Scientist: The target is an EexN family lipoprotein from Pectobacterium, possibly just one domain of it: MKLIPILLLTLSLPVLAEETKDIDWYKQHDKERRALIEQCKKDQQLRITTECRTAMAVEAEIVALGK

The starting binder is a nanobody, numbered sequentially like the target: QVQLQESGGGLVQPGGSLRLSCIASGRTLSVDFSGWFRQVPGKERTFVSGIDSEDNPTYYVNSVKGRFTISRDRAKNTVYLQMNSLKPEDTAVYYCAAISLSKNRVYWGQGTQVTVSS

Folding the sequences together gives this model.
Amino acid sequence: MKLIPILLLTLSLPVLAEETKDIDWYKQHDKERRALIEQCKKDQQLRITTECRTAMAVEAEIVALGK
Amino acid sequence: QVQLQESGGGLVQPGGSLRLSCIASGRTLSVDFSGWFRQVPGKERTFVSGIDSEDNPTYYVNSVKGRFTISRDRAKNTVYLQMNSLKPEDTAVYYCAAISLSKNRVYWGQGTQVTVSS
């Protein structure tokens, strides 16, 4: 009877050293925000991402306030 | 057509709590977000917090983070704002909004007064 060792796979997530796009960034970058939202509307996998949800939430605030 | 009615406002002492309710009625809502906004007399209406169509809170304005919680009860067509540790600066008329990005439209309630004073 052969004993098969259970190898615990460690997932090495790549460290992405990129600019953080938060609420304030999307409020200041209308063209980029709207371009992303158009992509989010067309791609279900993209729509659930933090980037899409943040961009859409900022857009909702702007629509409500008339800016 | 969507109709929104806020309730739950009132007079409360600093440090107190209130829960606001926003009941939606009319035909079925086809909106992307619901939210709470507030307005102090003589100032513009400002954002407080929102909740998306999947019941995830969107974000909170910094002045209310950790004190206010938005939530939804879909069976009652109601969005809530639980307000804890209330401060005099929270005094305002609070408005519920339903927002459609696809229609570029916002639907407002009539507002409910919140007054925080000793």
């Amino acid at each position: 009877m052969k004993l098969i060792p259970i190898l615990l796979l460690t997932l090495s997530l790549p460290v992405l050293a990129e600019e953080t796009k938060d609420i304030d960034w999307y409020k200041q970058h209308d063209k980029e925000r709207r371009a992303l939202i158009e992509q989010c509307k067309k791609d279900q996998q993209l729509r659930i991402t933090t980037e899409c949800r943040t961009a859409m939430a900022v857009e909702a605030e702007i629509v409500a306030l008339g800016k | 057509q969507v109709q929104l009615q806020e309730s739950g406002g009132g007079l409360v002492q600093p440090g107190g709590s209130l829960r606001l309710s926003c009941i939606a009625s009319g035909r079925t809502l086809s909106v992307d977000f619901s939210g709470w906004f507030r307005q102090v007399p003589g100032k513009e209406r400002t954002f407080v917090s929102g909740i998306d169509s999947e019941d995830n809170p969107t974000y909170y304005v910094n002045s209310v983070k950790g004190r206010f919680t938005i939530s939804r009860d879909r069976a009652k067509n109601t969005v809530y704002l639980q307000m804890n540790s209330l401060k005099p600066e929270d005094t305002a008329v609070y408005y519920c909004a339903a927002i459609s990005l696809s229609k570029n439209r916002v639907y407002w309630g009539q507002g409910t007064q919140v007054t925080v004073s000793s």

Colleague: Every structure and change in binding here is a prediction, not a measurement.

Scientist: In the binder, Pro57 has no steady contact and Asn104 grazes target Val63. Does Pro57Ser + Asn104Arg improve binding, or is it a liability?

Colleague: It's a predicted liability. Arg104 forms a salt bridge with target Glu59 but sits near the like charge of target Arg34. The pose shifts and binder Phe33, Thr58 and Tyr59 each lose packing, which may outweigh the bridge.

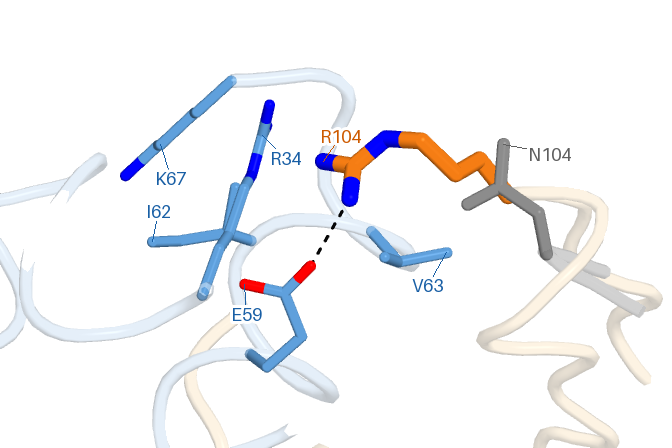
Asn104Arg near target Arg34, Glu59 and Val63, with the old side chain gray, the new one orange and target residues blue. Only one of the repeated predictions is pictured each time, with dashes for its possible hydrogen bonds; the text goes by what most predictions agree on, which may be fewer bonds.

Scientist: Binder Asp55 in CDR2 has no steady contact either. Weaker or stronger: the binder with Asp55Gly + Asn104Arg?

Colleague: Stronger, by prediction, so this becomes the baseline. Arg104 again bridges to target Glu59, while Gly55 makes no steady contact. The bridge may help, or glycine may ease the loop's shape; the two aren't separated.

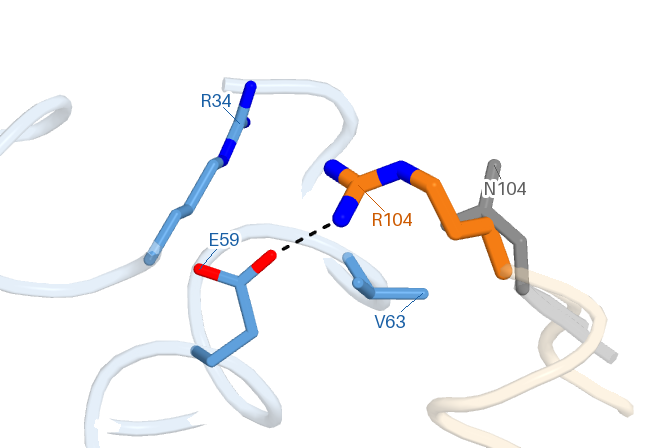
Asn104Arg with target Arg34, Glu59 and Val63.

Scientist: In CDR3, Ile99 rests on target Ala60, Val63 and Ala64, and Leu101 on target Met56, Glu59 and Ala60. Does Ile99Leu + Leu101Met weaken the interaction?

Colleague: Yes, the modelled interaction weakens. Leu99 loses target Ala64, Met101 trades target Met56 for Val63, and binder Tyr59 loses its hydrogen bond to target Glu61. Both replacements are hydrophobic, so shape probably matters on this helix.

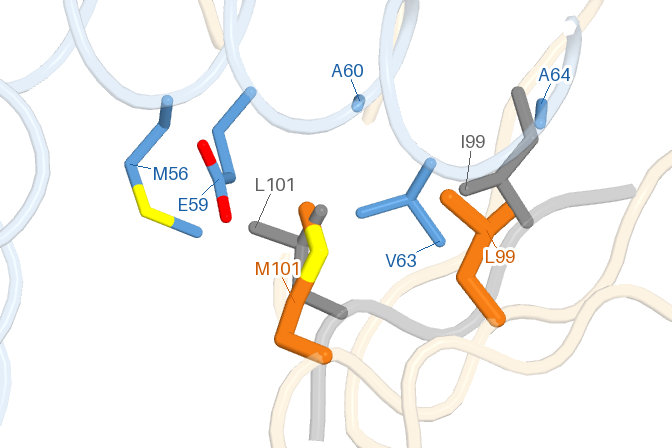
Ile99Leu and Leu101Met along the target helix from Met56 to Ala64.

Scientist: Besides that hydrogen bond, binder Tyr59 lies against target Ile23, Ala57 and Val58. Leu101 covers target Met56, Glu59 and Ala60, and Arg104 pairs with that glutamate. Which direction does binding move with Tyr59Arg + Leu101Glu + Arg104His?

Colleague: Steeply downward in the prediction. Arg59 and Glu101 gain salt bridges to target Glu61 and Lys41, but both give up packing. Glu101 also faces negative target Glu59, which His104 doesn't bridge. The new charge pairs seem poor compensation for lost nonpolar contact.

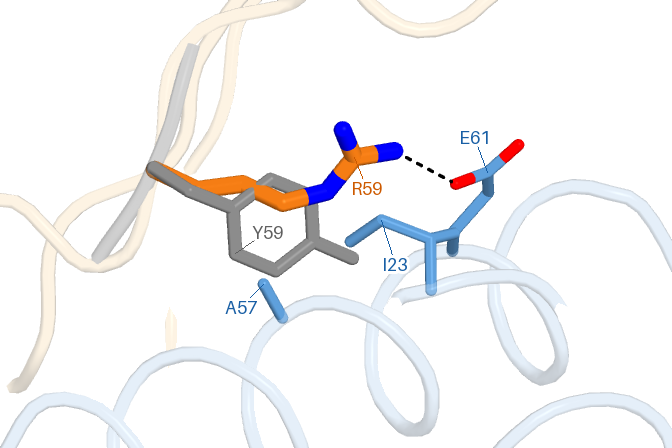
Tyr59Arg near target Ile23, Ala57 and Glu61, with the old binder laid onto the new pose.

Scientist: Binder Ile99 spans target Ala60, Val63 and Ala64, Arg104 bridges to target Glu59, and Arg105 brushes target Val63. Would Ile99Tyr + Arg104Gln + Arg105Asn be expected to raise or lower binding?

Colleague: Lower it greatly, most likely. Tyr99 misses target Ala64, the Glu59 bridge disappears and Asn105 has no steady partner. Binder Leu101 also loses target Glu59 and Ala60, so the bulky ring may be displacing the loop.

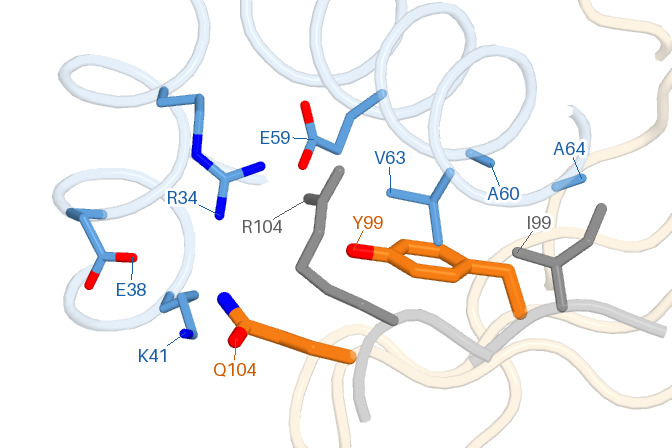
Ile99Tyr and Arg104Gln among target Arg34, Lys41, Glu59, Ala60 and Val63.

Scientist: Binder Tyr59, Ile99 and Leu101 together cover much of the target helix from Met56 to Ala64. Does Tyr59Ser + Ile99Val + Leu101Lys bring about stronger binding?

Colleague: No, predicted binding weakens sharply. No reliable pose emerges, so there are no contacts to read. Shrinking two packing residues and charging a third plausibly removes too much hydrophobic surface.

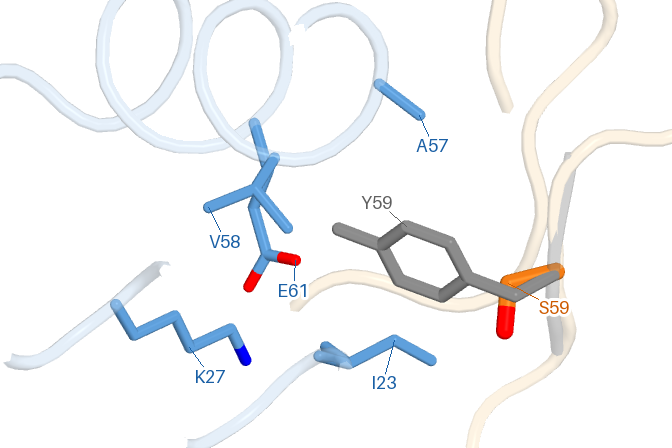
Tyr59Ser near target Ile23, Ala57 and Glu61, with the mutant laid onto the baseline's pose.

Scientist: Binder Ile99 and Val106 both touch target Ala64. Does Ile99Val + Val106Asp improve binding, or is it a liability?

Colleague: It's computed to be a liability. The shorter Val99 no longer reaches that alanine, and binder Phe33 loses target Met56. Asp106 keeps its contact, but a carboxylate against a methyl group probably pays for shedding water with nothing in return.

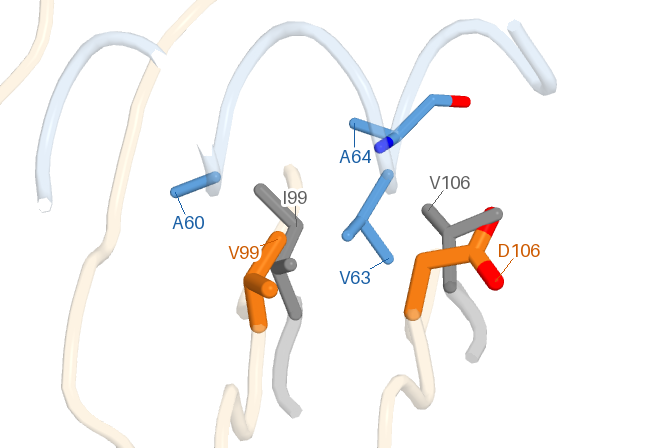
Ile99Val and Val106Asp beside target Ala60, Val63 and Ala64.

Scientist: Binder Pro57 still lacks a steady partner, and Leu101 sits on target Met56, Glu59 and Ala60. Weaker or stronger: the binder with Pro57Ser + Leu101Phe?

Colleague: Stronger in the model, and it's the new baseline. Phe101 keeps those contacts and adds target Ile37. Ser57 hydrogen-bonds to the backbone of target Arg47 and touches target Ile48, while binder Asp32 gains a salt bridge to target Lys41. Binder Tyr59 loses its hydrogen bond and Ile99 loses target Ala64, but the wider footprint seems to compensate. Either substitution could be responsible.

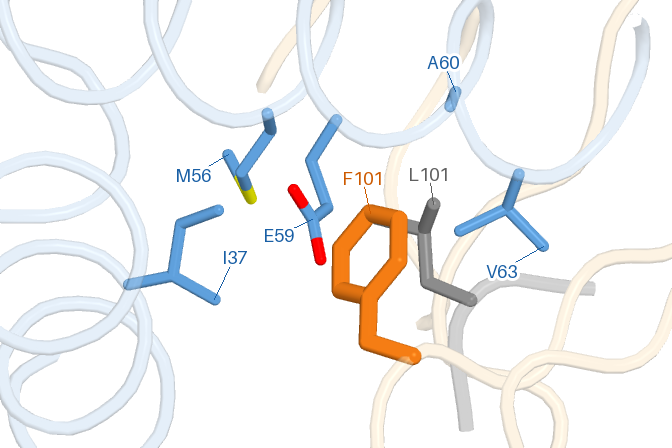
Leu101Phe with target Ile37, Met56, Glu59 and Ala60.

Scientist: Binder Asp52 forms a salt bridge with target Arg47, which binder Glu54 only skims. Does Asp52Glu + Glu54Trp weaken the interaction?

Colleague: Yes, it's predicted to. Glu52 keeps the bridge, and Trp54 spreads over target Ile37, Cys40, Lys41, Arg47 and Met56. However, binder Ser57 loses its hydrogen bond, and framework Phe47 leaves target Ala57 and Glu61. The added bulk may disturb the fit elsewhere.

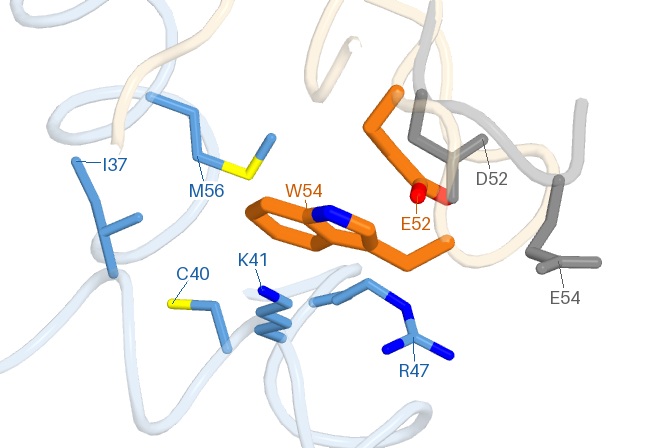
Asp52Glu and Glu54Trp near target Ile37, Lys41, Arg47 and Met56, with the old binder laid onto the new pose.

Scientist: Phe33 in CDR1 lies on target Met56, Ala57 and Ala60. Binder Ile99 and Phe101 share that Ala60, reaching target Val63 and Ile37 respectively. Which direction does binding move with Phe33Leu + Ile99Met + Phe101Trp?

Colleague: Far downward, by prediction, with no dependable pose. Reshaping three side chains around one alanine may spoil a close fit, though none can be singled out.

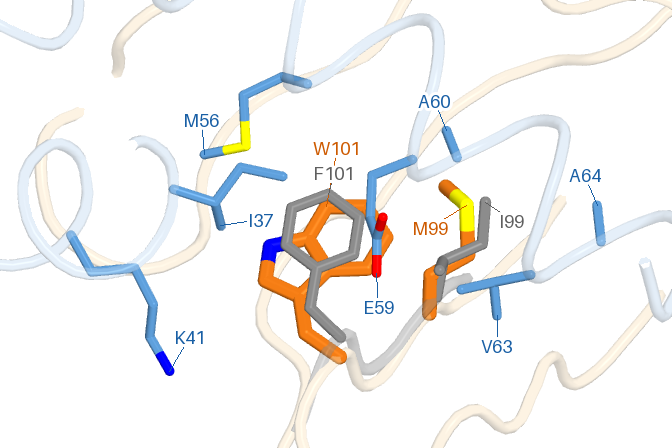
Ile99Met and Phe101Trp with target Ile37, Met56, Ala60 and Val63.

Scientist: Binder Tyr59 now rests on target Arg53, Thr54 and Ala57, and Phe33 touches that alanine too. Would Phe33Tyr + Tyr59Trp be expected to raise or lower binding?

Colleague: Neither; it would likely leave binding about unchanged, so the baseline stays. Trp59 adds target Ile23, while Tyr33 keeps target Met56 and Ala60 but loses Ala57. Both sites appear to accept another aromatic ring.

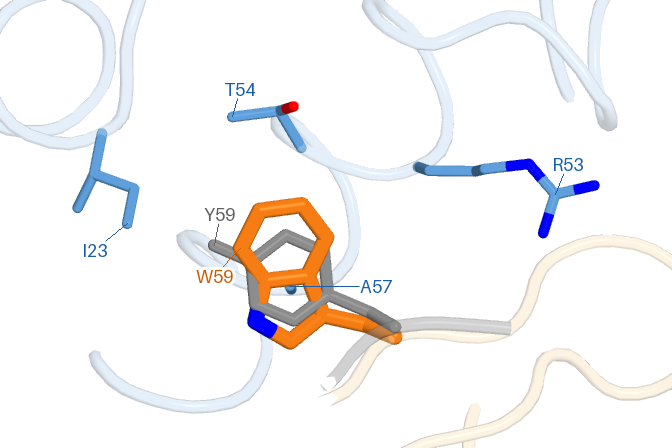
Tyr59Trp against target Ile23, Arg53, Thr54 and Ala57.

Scientist: Binder Phe33 and Phe101 both press on target Met56 and Ala60. Does Phe33Leu + Phe101Leu bring about stronger binding?

Colleague: No, modelled binding weakens greatly. Leu33 retains only target Ala60, and Leu101 gains target Val63 but loses Ile37. Leucine probably can't cover the surface that the broad rings do.

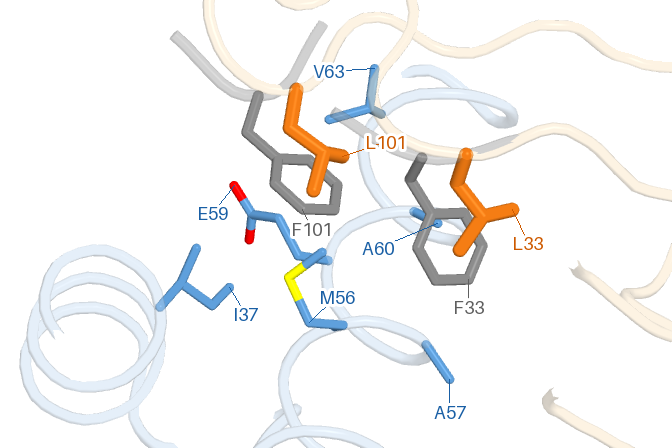
Phe33Leu and Phe101Leu around target Ile37, Met56, Ala57 and Ala60.

Scientist: Binder Val31 has no steady contact, Asn56 grazes target Ile48 and Arg53, and Ser57 hydrogen-bonds to target Arg47. Does Val31Ile + Asn56Gly + Ser57Ala improve binding, or is it a liability?

Colleague: Neither; it's predicted to be neutral and isn't kept. Ile31 finds no partner. Ala57 loses the hydrogen bond, but Gly56 makes one through its backbone to target Arg53, perhaps an even trade.

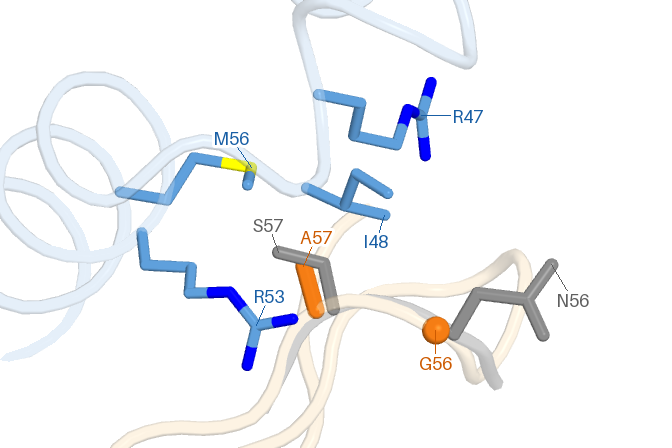
Asn56Gly and Ser57Ala near target Arg47, Ile48 and Arg53.

Scientist: Binder Asn56 has those light contacts, Ser102 brushes target Lys41, and Val106 sits on target Ala64. Weaker or stronger: the binder with Asn56Gly + Ser102Val + Val106Leu?

Colleague: Much weaker, the prediction says. Gly56 has no steady contact here, Val102 only skims the target, and Leu106 stays on target Ala64. Binder Thr58 loses a hydrogen bond to target Arg53, but the contacts don't really explain so large a drop.

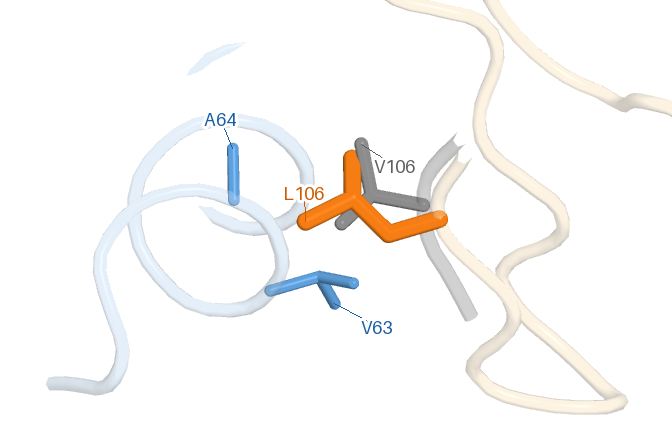
Val106Leu beside target Val63 and Ala64.

Scientist: Binder Phe33 covers target Met56, Ala57 and Ala60, Ser53 grazes target Arg47, and Asn56 grazes target Ile48 and Arg53. Does Phe33Tyr + Ser53Arg + Asn56Asp weaken the interaction?

Colleague: No, the predicted interaction tightens, making this the baseline. Asp56 joins binder Asp52 in bridging to target Arg47. Tyr33 holds target Met56 and Ala60, and the binder's new Arg53 has no steady contact. The added salt bridge is a plausible cause, though it isn't isolated.

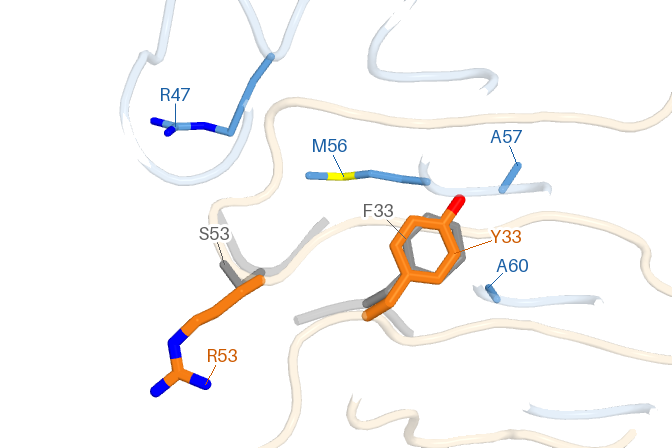
Phe33Tyr and Ser53Arg with target Arg47, Met56, Ala57 and Ala60.

Scientist: Binder Tyr33 is on target Met56 and Ala60, Tyr59 is on target Arg53, Thr54 and Ala57, and Ser100 brushes target Val63. Which direction does binding move with Tyr33Phe + Tyr59Gly + Ser100Ile?

Colleague: Downward, as computed. Phe33 keeps the same partners, but neither Gly59 nor Ile100 makes steady contact, and binder Thr58 loses its backbone hydrogen bond to target Arg53. Removing the ring at 59 is the likeliest cost.

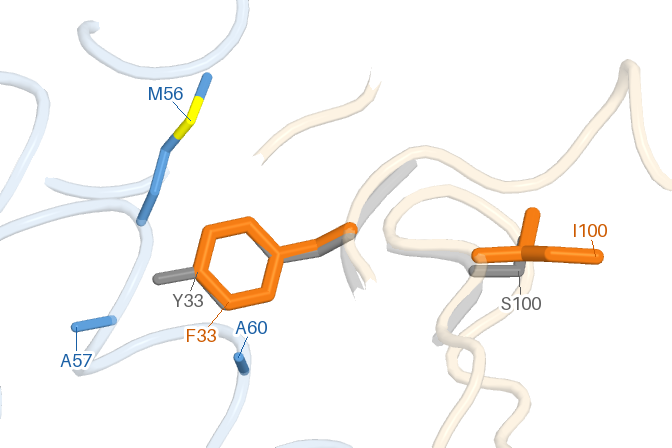
Tyr33Phe and Ser100Ile near target Met56, Ala57 and Ala60.

Scientist: Binder Asp52 bridges to target Arg47 and touches target Met56, while Tyr59 lies on target Arg53, Thr54 and Ala57. Would Asp52Thr + Tyr59Phe be expected to raise or lower binding?

Colleague: Neither; binding would likely hold level, and the baseline stands. Phe59 keeps the same packing, suggesting the hydroxyl is dispensable. Thr52 gives up the salt bridge, but binder Glu54 forms one with target Arg47 and may stand in.

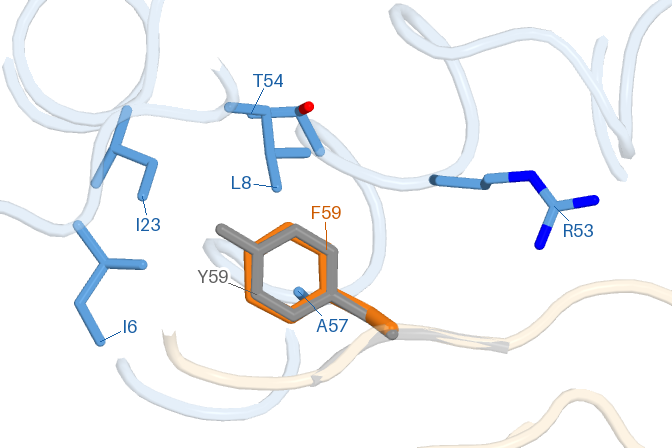
Tyr59Phe near target Arg53, Thr54 and Ala57, with the old binder laid onto the new pose.

Scientist: Binder Asp32 pairs with target Lys41, and Arg104 with target Glu59. Does Asp32Glu + Arg104Asn bring about stronger binding?

Colleague: No; predicted binding about matches the baseline, which stays. Glu32 preserves its bridge. Asn104 loses the other but also escapes repulsion from target Arg34, so arginine here may offer little net benefit.

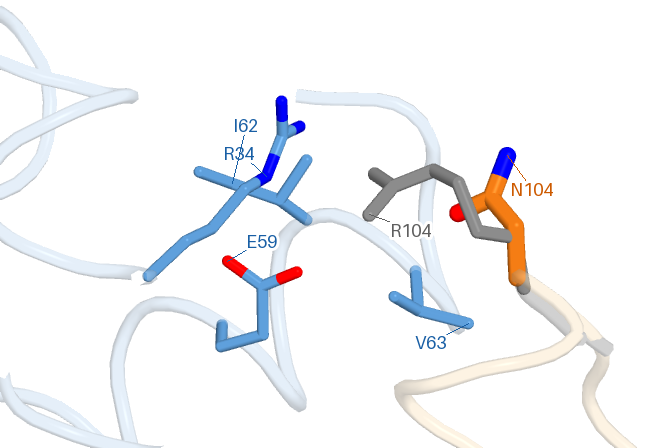
Arg104Asn with target Arg34, Glu59 and Val63.

Scientist: Which design comes out best overall?

Colleague: The one carrying Phe33Tyr + Ser53Arg + Asp55Gly + Asn56Asp + Pro57Ser + Leu101Phe + Asn104Arg. It has a confidently modelled interface and is predicted to bind far better than the start: QVQLQESGGGLVQPGGSLRLSCIASGRTLSVDYSGWFRQVPGKERTFVSGIDREGDSTYYVNSVKGRFTISRDRAKNTVYLQMNSLKPEDTAVYYCAAISFSKRRVYWGQGTQVTVSS

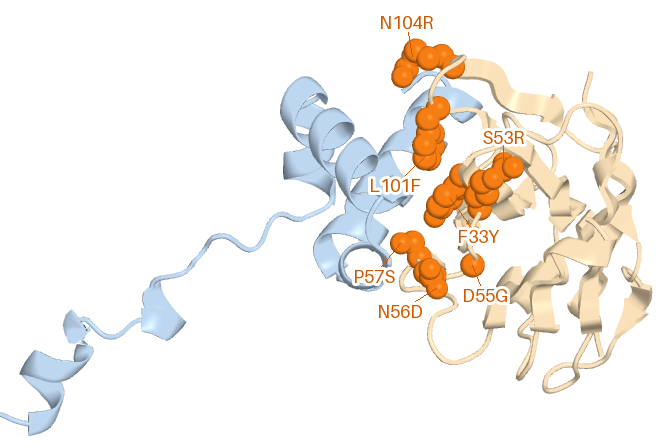
The final complex, with the target pale blue, the binder pale orange and side chains that differ from the start as orange spheres.

Scientist: What does this target want from a binder?

Colleague: The predictions favor close nonpolar packing along the target helix from Arg53 to Leu65. That means binder Phe or Tyr at 33, an aromatic ring at 59, Ile99, Phe101 and Val106, backed by framework Phe37, Phe47 and Trp108. Around that core they favor CDR2 acids facing target Arg47, an acid at binder 32 for target Lys41, and hydrogen bonding to target Arg53. Binder Arg104 looks optional.

They disfavor losing the rings at binder 33 and 59, charges at 101 or 106, replacing Ile99, and tryptophan at 54 or 101. Every mutant combines substitutions, so these preferences are inferred from patterns rather than shown singly.